# Substitutions in a minibinder against an Alcanivorax copper-binding protein

The target is a copper-binding protein from Alcanivorax sp.

Target sequence: MFVNLFFLVQPSEAHGILPDEIPMAAGTALRDHGNLPSRTAVFSDHWTPNALTVDQGQALILALDNASPEWHLFALVDDVALRDQNLIHQLMPDLRKDYPNTRLSEPGTTVQIPWRFDMAGQYTVHCVRADHQQHSPVLTITVHPISPH

Starting binder sequence: QKKKKKIKKKIIEIIEDEIIMLLIERQYYRRNGANDKINKKIIKKMKPLKIILEILKRQVKKQ

Computed backbone of the complex, before any changes:
């Protein structure tokens, strides 16, 4: 139950204290990304490329170029996180904020997600904007496990 | 009256930020072995925040 609005007026200090690394569903969000290599995907009515392959443990900047005429909320997720974020943005369709795995992307801009892919598996980028969710083109990111040789 | 509207808009922003932090918390706990009890507790925290948010957004629209 949420009853103390005075406490809410001051939580900017709590929200402003995000760690440099935030473990999430698709890997670890990085705050300080120094000299990380970039991987680029361009969005129009589809992704180009529509798939990327990375090695487990790789840190990079995922650069997402919005070449469409619409704004998007690009989210890097697994299946469960996608369902959660889709629900949140359906319940609050006016919510337009960046957060560690999610970027508000205006037409003609490039947004950046600094990331380390800690866990092998398959992850995706979707637009989680409420009116885009049923037909959002998907960028697939395959994270290969470390191969013993 | 303008100052009260500005305060309500600030509270809306704080509530939206809290909902985003709860979303991030769910992803963190799921990755670190969270169970259904933790997930249900987070959802219960979100429900009253949404209600307050809707009330405040309606009040701001009325001016």
């Amino acid at each position: 139950m949420f009853v103390n609005l005075f406490f809410l007026v001051q939580p900017s200090e709590a929200h402003g204290i995000l760690p440099d690394e935030i473990p999430m569903a698709a890997g670890t969000a990085l705050r300080d990304h120094g000299n990380l290599p970039s991987r680029t995907a361009v969005f129009s009515d589809h992704w180009t490329p529509n798939a990327l392959t990375v090695d487990q443990g790789q840190a990079l900047i995922l650069a997402l170029d919005n070449a469409s005429p619409e704004w998007h909320l690009f989210a890097l997720v697994d299946d469960v996180a996608l369902r959660d974020q889709n629900l949140i943005h359906q319940l609050m369709p006016d919510l337009r904020k960046d957060y560690p795995n999610t970027r508000l992307s205006e037409p003609g801009t490039t947004v950046q997600i600094p990331w380390r892919f800690d866990m092998a598996g398959q992850y995706t980028v979707h637009c989680v904007r409420a009116d885009h969710q049923q037909h959002s083109p998907v960028l697939t990111i395959t994270v290969h496990p470390i191969s013993p040789h | 009256q303008k100052k009260k509207k500005k305060i309500k808009k600030k509270i809306i922003e704080i509530i939206e930020d809290e909902i985003i932090m709860l979303l991030i918390e769910r992803q963190y706990y799921r990755r670190n072995g969270a169970n259904d009890k933790i997930n249900k507790k987070i959802i219960k925290k979100m429900k009253p925040l949404k209600i307050i948010l809707e009330i405040l957004k309606r009040q701001v629209k009325k001016q």

All structures and effects on binding described here come from computation, not from measurement.

## Design 1: R31E

Binder R31, in the first helix, forms a salt bridge with target D118, hydrogen bonds to T28 and the backbone of M24 and G27, and lies against P23 and M119. Glutamate here gives a large predicted loss, with no reliable binding geometry. Placing a negative charge beside target D118 probably turns attraction into repulsion. The starting design remains the current lead.

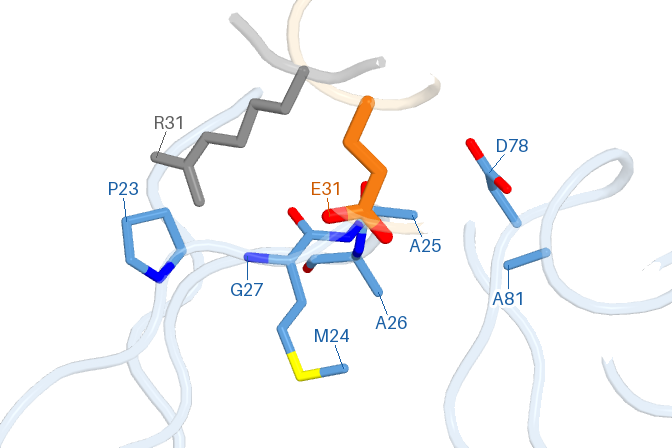
R31E laid onto the earlier design's pose, with the old side chain gray, the new one orange and target residues, including P23, M24 and G27, blue. Dashes in these pictures mark polar contacts in a single prediction; only those that persist from model to model count as bonds in the text.

## Design 2: I19L

Binder I19, also in the first helix, rests against target I88 and M92. Changing it to leucine is predicted to be beneficial. L19 keeps I88 but leaves M92, while binder R26 now packs against target D84 and binder E54 against L91. Moving the side chain's branch point may let the helices settle better. I19L is carried forward in the current lead.

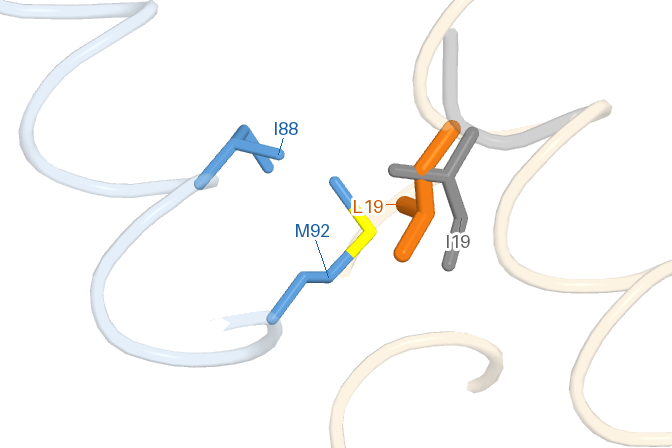
I19L with target I88 and M92.

## Design 3: R31T

In the current lead, binder R31 still pairs with target D118 and hydrogen bonds to T28 and the G27 backbone. With threonine, predicted affinity is much lower. T31 touches only target A25, the binder shifts, and its E54 and K57 lose hold of target L91. Threonine is probably too short to reach arginine's partners.

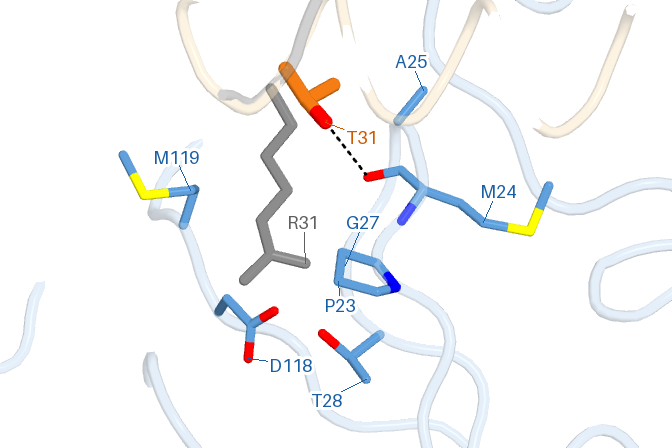
R31T with target A25, G27, T28 and D118.

## Design 4: I14T/Y28Q/I38F/L53E

Binder Y28 lies against target P23, and L53 grazes target L91 and M92, while I14 and I38 have no consistent partner. Together the substitutions give a predicted loss. The binder moves, its Q28 only brushes target I22 and P23, and its E53 sits near the like-charged target D94. Lost aromatic packing and repulsion are both plausible causes, but cannot be separated here.

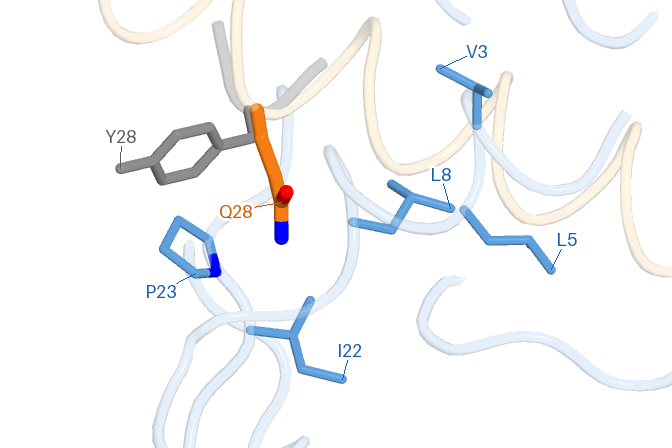
Y28Q with target L5, I22 and P23.

## Design 5: Q27E

Binder Q27 contacts target M24, A25 and A81, and hydrogen bonds to Q85 and the A25 backbone. Its acidic counterpart, glutamate, is predicted to be deleterious. E27 keeps M24 and the A25 backbone bond but loses A81 and Q85. Unlike an amide, a carboxylate cannot donate a hydrogen bond, which may explain the lost link to target Q85.

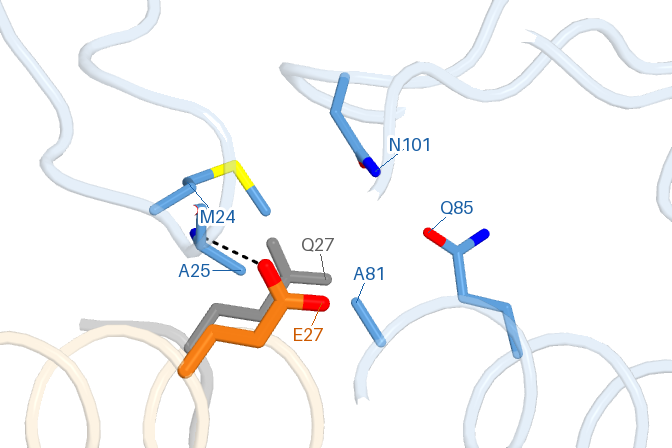
Q27E with target M24, A25, A81 and Q85.

## Design 6: E16W/L23H/Q27Y/M46Y

Binder E16 touches target M92, L23 lies against D84, Q85 and I88, Q27 bonds to A25 and Q85, and M46 meets I88. This combination is predicted to be very harmful, and the model cannot place the binder with confidence. Introducing rings at all these contact positions may crowd the interface, though no single substitution can be blamed.

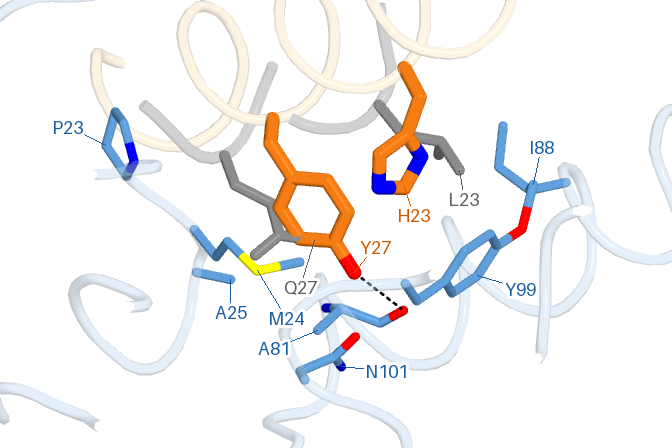
Q27Y and L23H with target M24, A25, A81, I88 and Y99.

## Design 7: R31E

The charge reversal is now made in the I19L background, where binder R31 pairs with target D118 and bonds to T28 and G27. The predicted loss is again large, with no dependable model of the complex. Leucine at binder position 19 apparently cannot offset an acid near target D118.

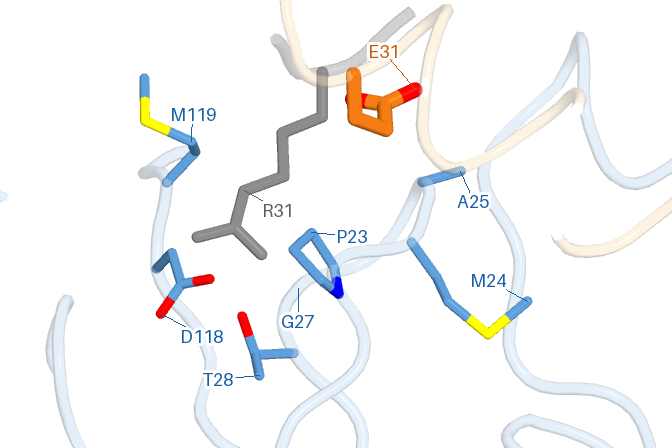
R31E with target G27, T28, D118 and M119.

## Design 8: Q27W

Binder Q27 sits among target M24, A25, A81 and Q85, combining packing with hydrogen bonds. Tryptophan makes predicted affinity much lower and leaves the binder's placement uncertain. The indole is probably too bulky for this space and unable to reproduce glutamine's bonds.

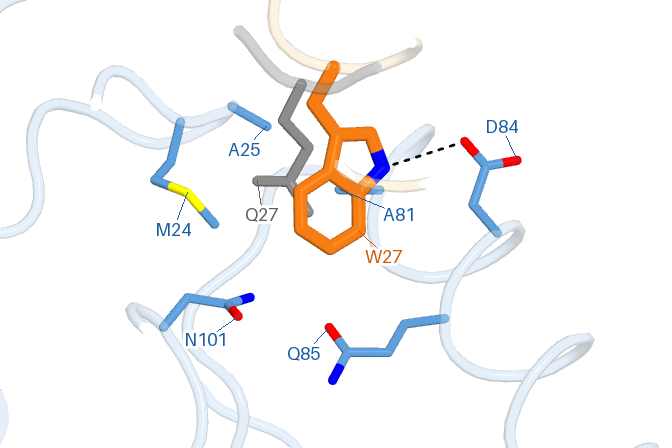
Q27W with target M24, A25, A81 and Q85.

## Design 9: L23M/R26L/R30P/R31N

Binder R26, R30 and R31 form salt bridges with target D84, D78 and D118, respectively, and binder L23 contacts target D84, Q85 and I88. The result is a large predicted loss, without a trustworthy bound structure. The design removes these positive charges from an acidic surface and puts proline into a helix, and either could contribute.

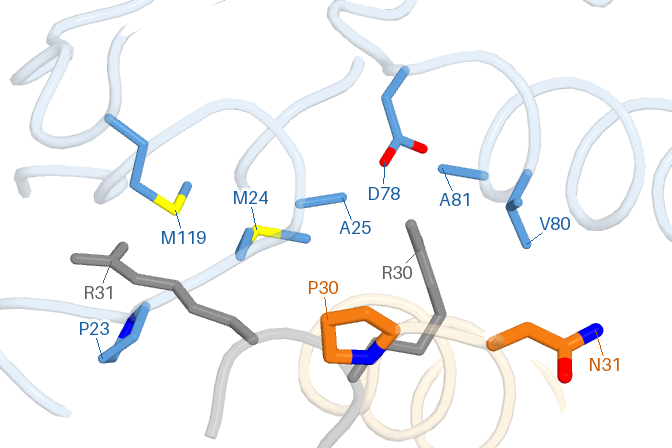
R31N and R30P laid onto the earlier design's pose, with target P23, A25, D78 and V80.

## Design 10: L23F/E25Q/Q27E/R31K

Binder L23 and Q27 both contact target Q85, R31 pairs with D118, and E25 only skims target N4 and F6. These substitutions are predicted to be strongly deleterious, and no reliable complex emerges. Q27E is already unfavorable alone, and lysine keeps arginine's charge without its full hydrogen-bonding ability. The share due to each substitution is unknown.

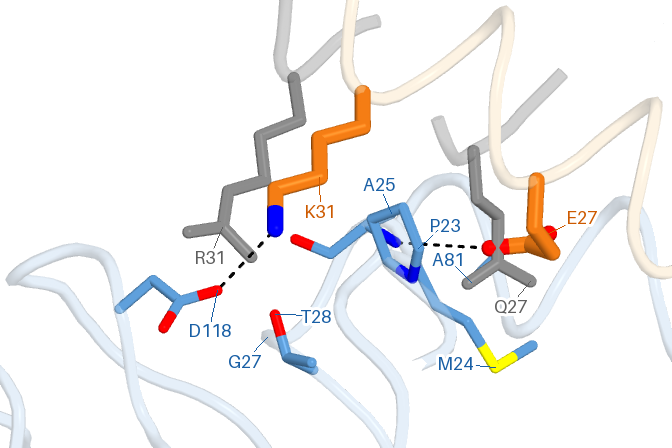
R31K and Q27E with target M24, A25, T28 and D118.

## Design 11: E16S/Y29H/R31E/E54I

Binder E16 touches target M92, E54 touches L91, R31 pairs with D118, and Y29 has no lasting contact. Predicted affinity is far lower, and the binding geometry is unresolved. R31E does comparable damage alone, so this design says little about the other substitutions.

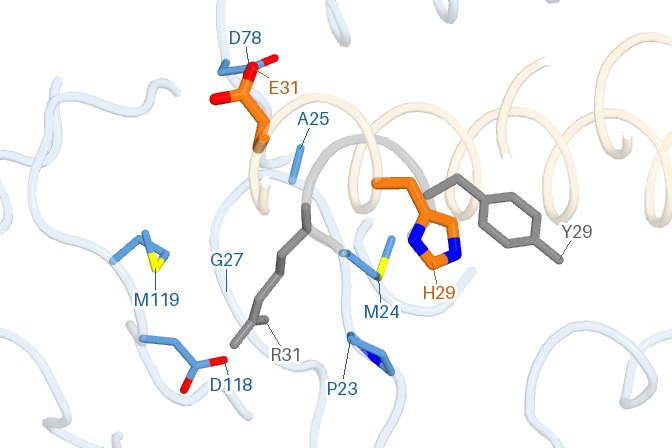
R31E and Y29H with target P23, G27, D118 and M119.

## Design 12: M21G/Y29H/K41R/K50M

Binder M21 contacts target F6, and K50 lies along target I88 and L91, while Y29 and K41 have no regular partner. The set is predicted to be neutral, and the current lead is unchanged. Binder G21 just brushes target V9, E54 loses L91, and M50 preserves the lysine's contacts. This suggests that position 50 contributes through its hydrocarbon portion more than its charge.

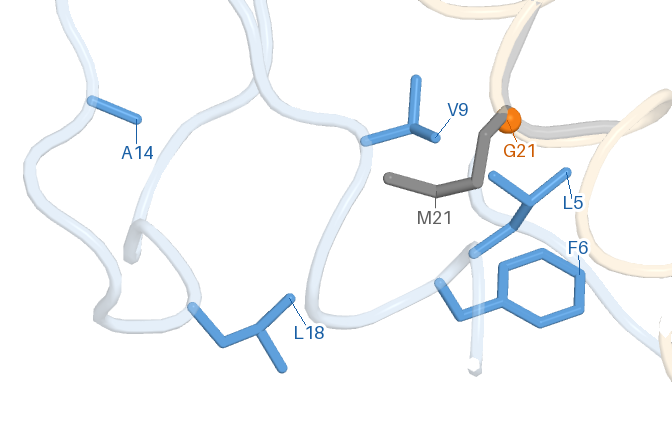
M21G with target L5, F6 and V9.

## Design 13: Y29H

Binder Y29 makes no persistent contact with the target. Histidine here is predicted to be harmless. H29 finds no steady partner either, so the position appears to lie outside the working interface. The substitution is not carried forward.

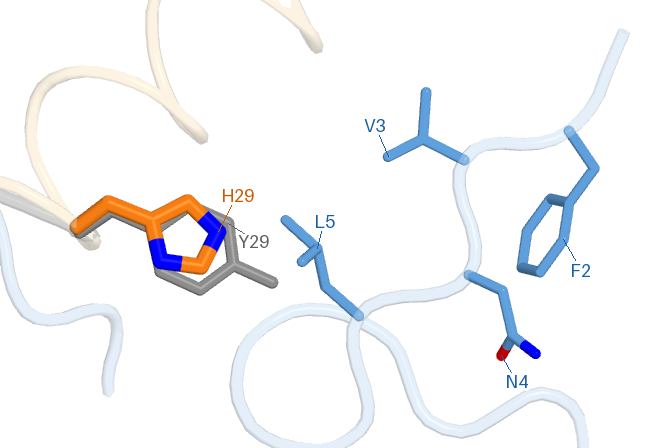
Y29H with target F2, V3, N4 and L5.

## Design 14: R26D

Binder R26 lies against target D84 and forms a salt bridge with it. Aspartate produces a predicted loss. D26 now faces a like charge and the binder shifts, separating its L23 and M46 from target I88 and breaking the bond from its Q27 to Q85. Local repulsion seems to disturb the neighboring contacts as well.

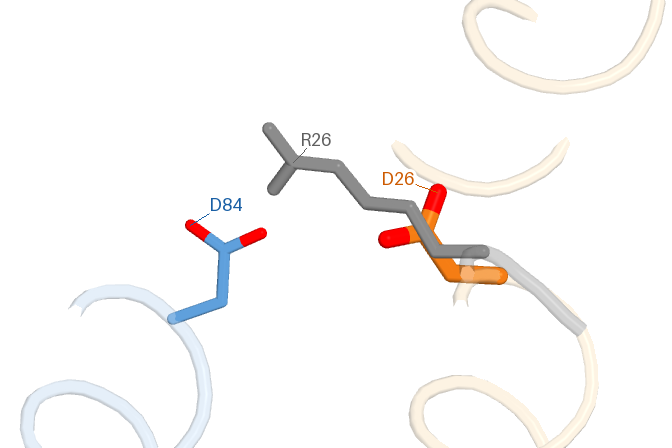
R26D with target D84.

## Design 15: L23F/R26K/Q27E/R31H

Binder L23 contacts target D84, Q85 and I88, R26 pairs with D84, Q27 bonds to A25 and Q85, and R31 reaches T28 and D118. The combination brings a predicted gain and becomes the current lead.

Binder F23 keeps leucine's partners and adds target M24, A81 and Y99, while K26 preserves the D84 salt bridge. Binder H31 gives up the salt bridge but lies against target P23, M24 and D118 and bonds to the M24 backbone. Binder E27 retains the A25 backbone bond, although it sits near the acidic target D78 and D84.

Broader packing by F23 may outweigh those costs, but no design isolates it. L23F and Q27E also occur in design 10, so their value seems to depend on the residues at binder positions 25, 26 and 31.

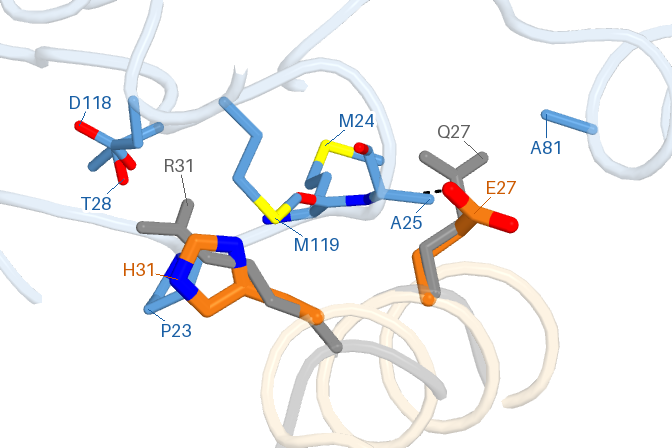
R31H and Q27E with target P23, M24, A25 and D118.

## Design 16: E16W/F23L/Y28M/H31L

In the current lead, binder E16 touches target M92, F23 spans M24 to I88 and Y99, Y28 contacts L5 and P23, and H31 bonds to the M24 backbone. A large predicted loss follows, with no credible placement of the binder. Losing the rings at positions 23, 28 and 31, along with histidine's hydrogen bond, is a plausible cause, though W16 may also contribute.

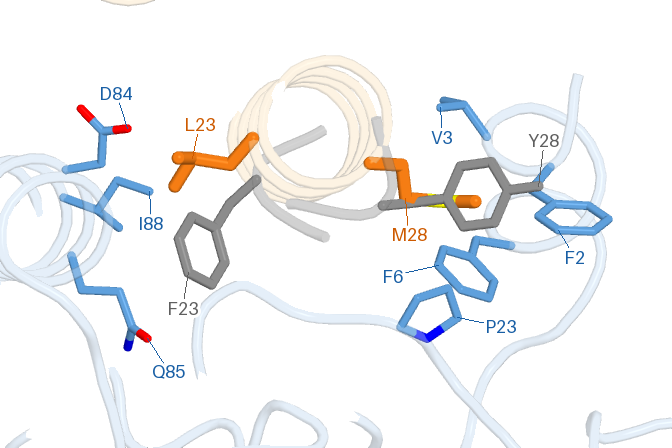
F23L and Y28M with target P23, D84, Q85 and I88.

## Design 17: I20L

Binder I20 nestles against target L95 and Y99. Its isomer leucine is predicted to be very harmful. L20 keeps Y99 but trades L95 for K97, and binder H31 gains target M119. Isoleucine's shape may suit the L95 patch better, although these modest contact changes do not explain the size of the effect.

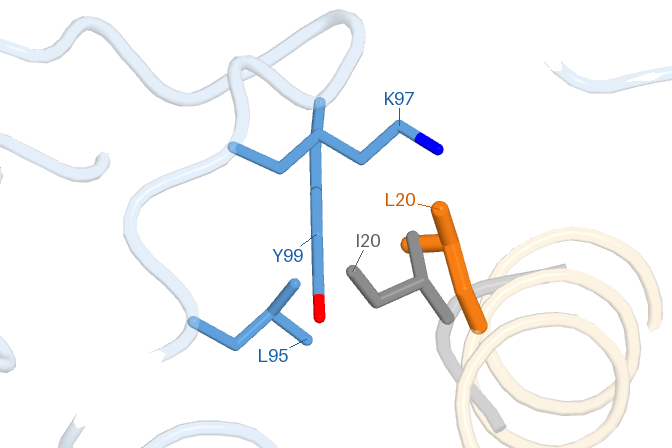
I20L with target L95, K97 and Y99.

## Design 18: M21G

Binder M21 touches target P11 in the current lead. Removing its side chain is predicted to be neutral. G21 has no stable contact, suggesting, as in design 12, that this peripheral packing adds little. The current lead keeps methionine.

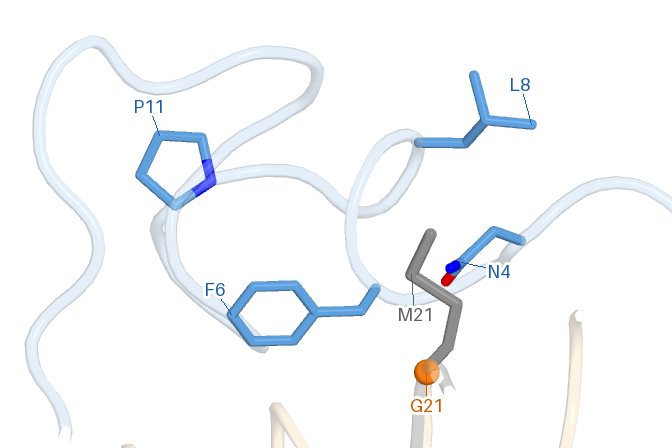
M21G with target F6, L8 and P11.

## The final design

The best design overall is design 15, which carries I19L/L23F/R26K/Q27E/R31H. Its predicted affinity is much higher than that of the starting binder, and its interface is modelled with confidence.

Final binder sequence: QKKKKKIKKKIIEIIEDELIMLFIEKEYYRHNGANDKINKKIIKKMKPLKIILEILKRQVKKQ

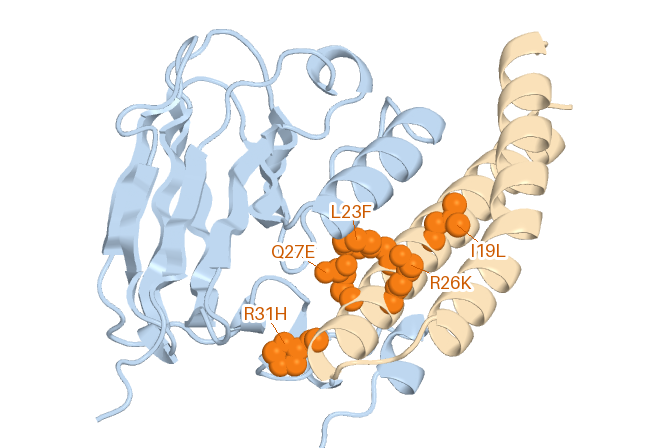
The final complex, with the target pale blue, the binder pale orange and side chains that differ from the start as orange spheres.

## What this target wants from a binder

The predictions favor a first helix that presents well-fitted nonpolar side chains: leucine at binder position 19 near target I88 and M92, and isoleucine at 20 against L95 and Y99. Phenylalanine at 23 reaches target M24, A81 and Y99, though its support comes only from a combination. Binder Y28 covers target P23, and the second helix adds packing on I88, L91 and M92 through positions 46, 50, 53 and 54.

Around this core, the models favor complementary charges: a basic residue at binder position 26 for target D84, with R30 facing target D78 and D17 facing target K97. Position 31 appears to need a side chain that both packs against target P23 and M24 and donates a hydrogen bond nearby, as arginine does, or histidine in the final combination. Position 27 suits a medium-sized polar residue that bonds to the target A25 backbone, with glutamine preferred to glutamate when compared alone.

The predictions argue against acids at binder positions 26 and 31, threonine at 31, tryptophan at 27 and leucine at 20. Positions 21 and 29 appear tolerant, accepting glycine and histidine, respectively, with little change in predicted affinity.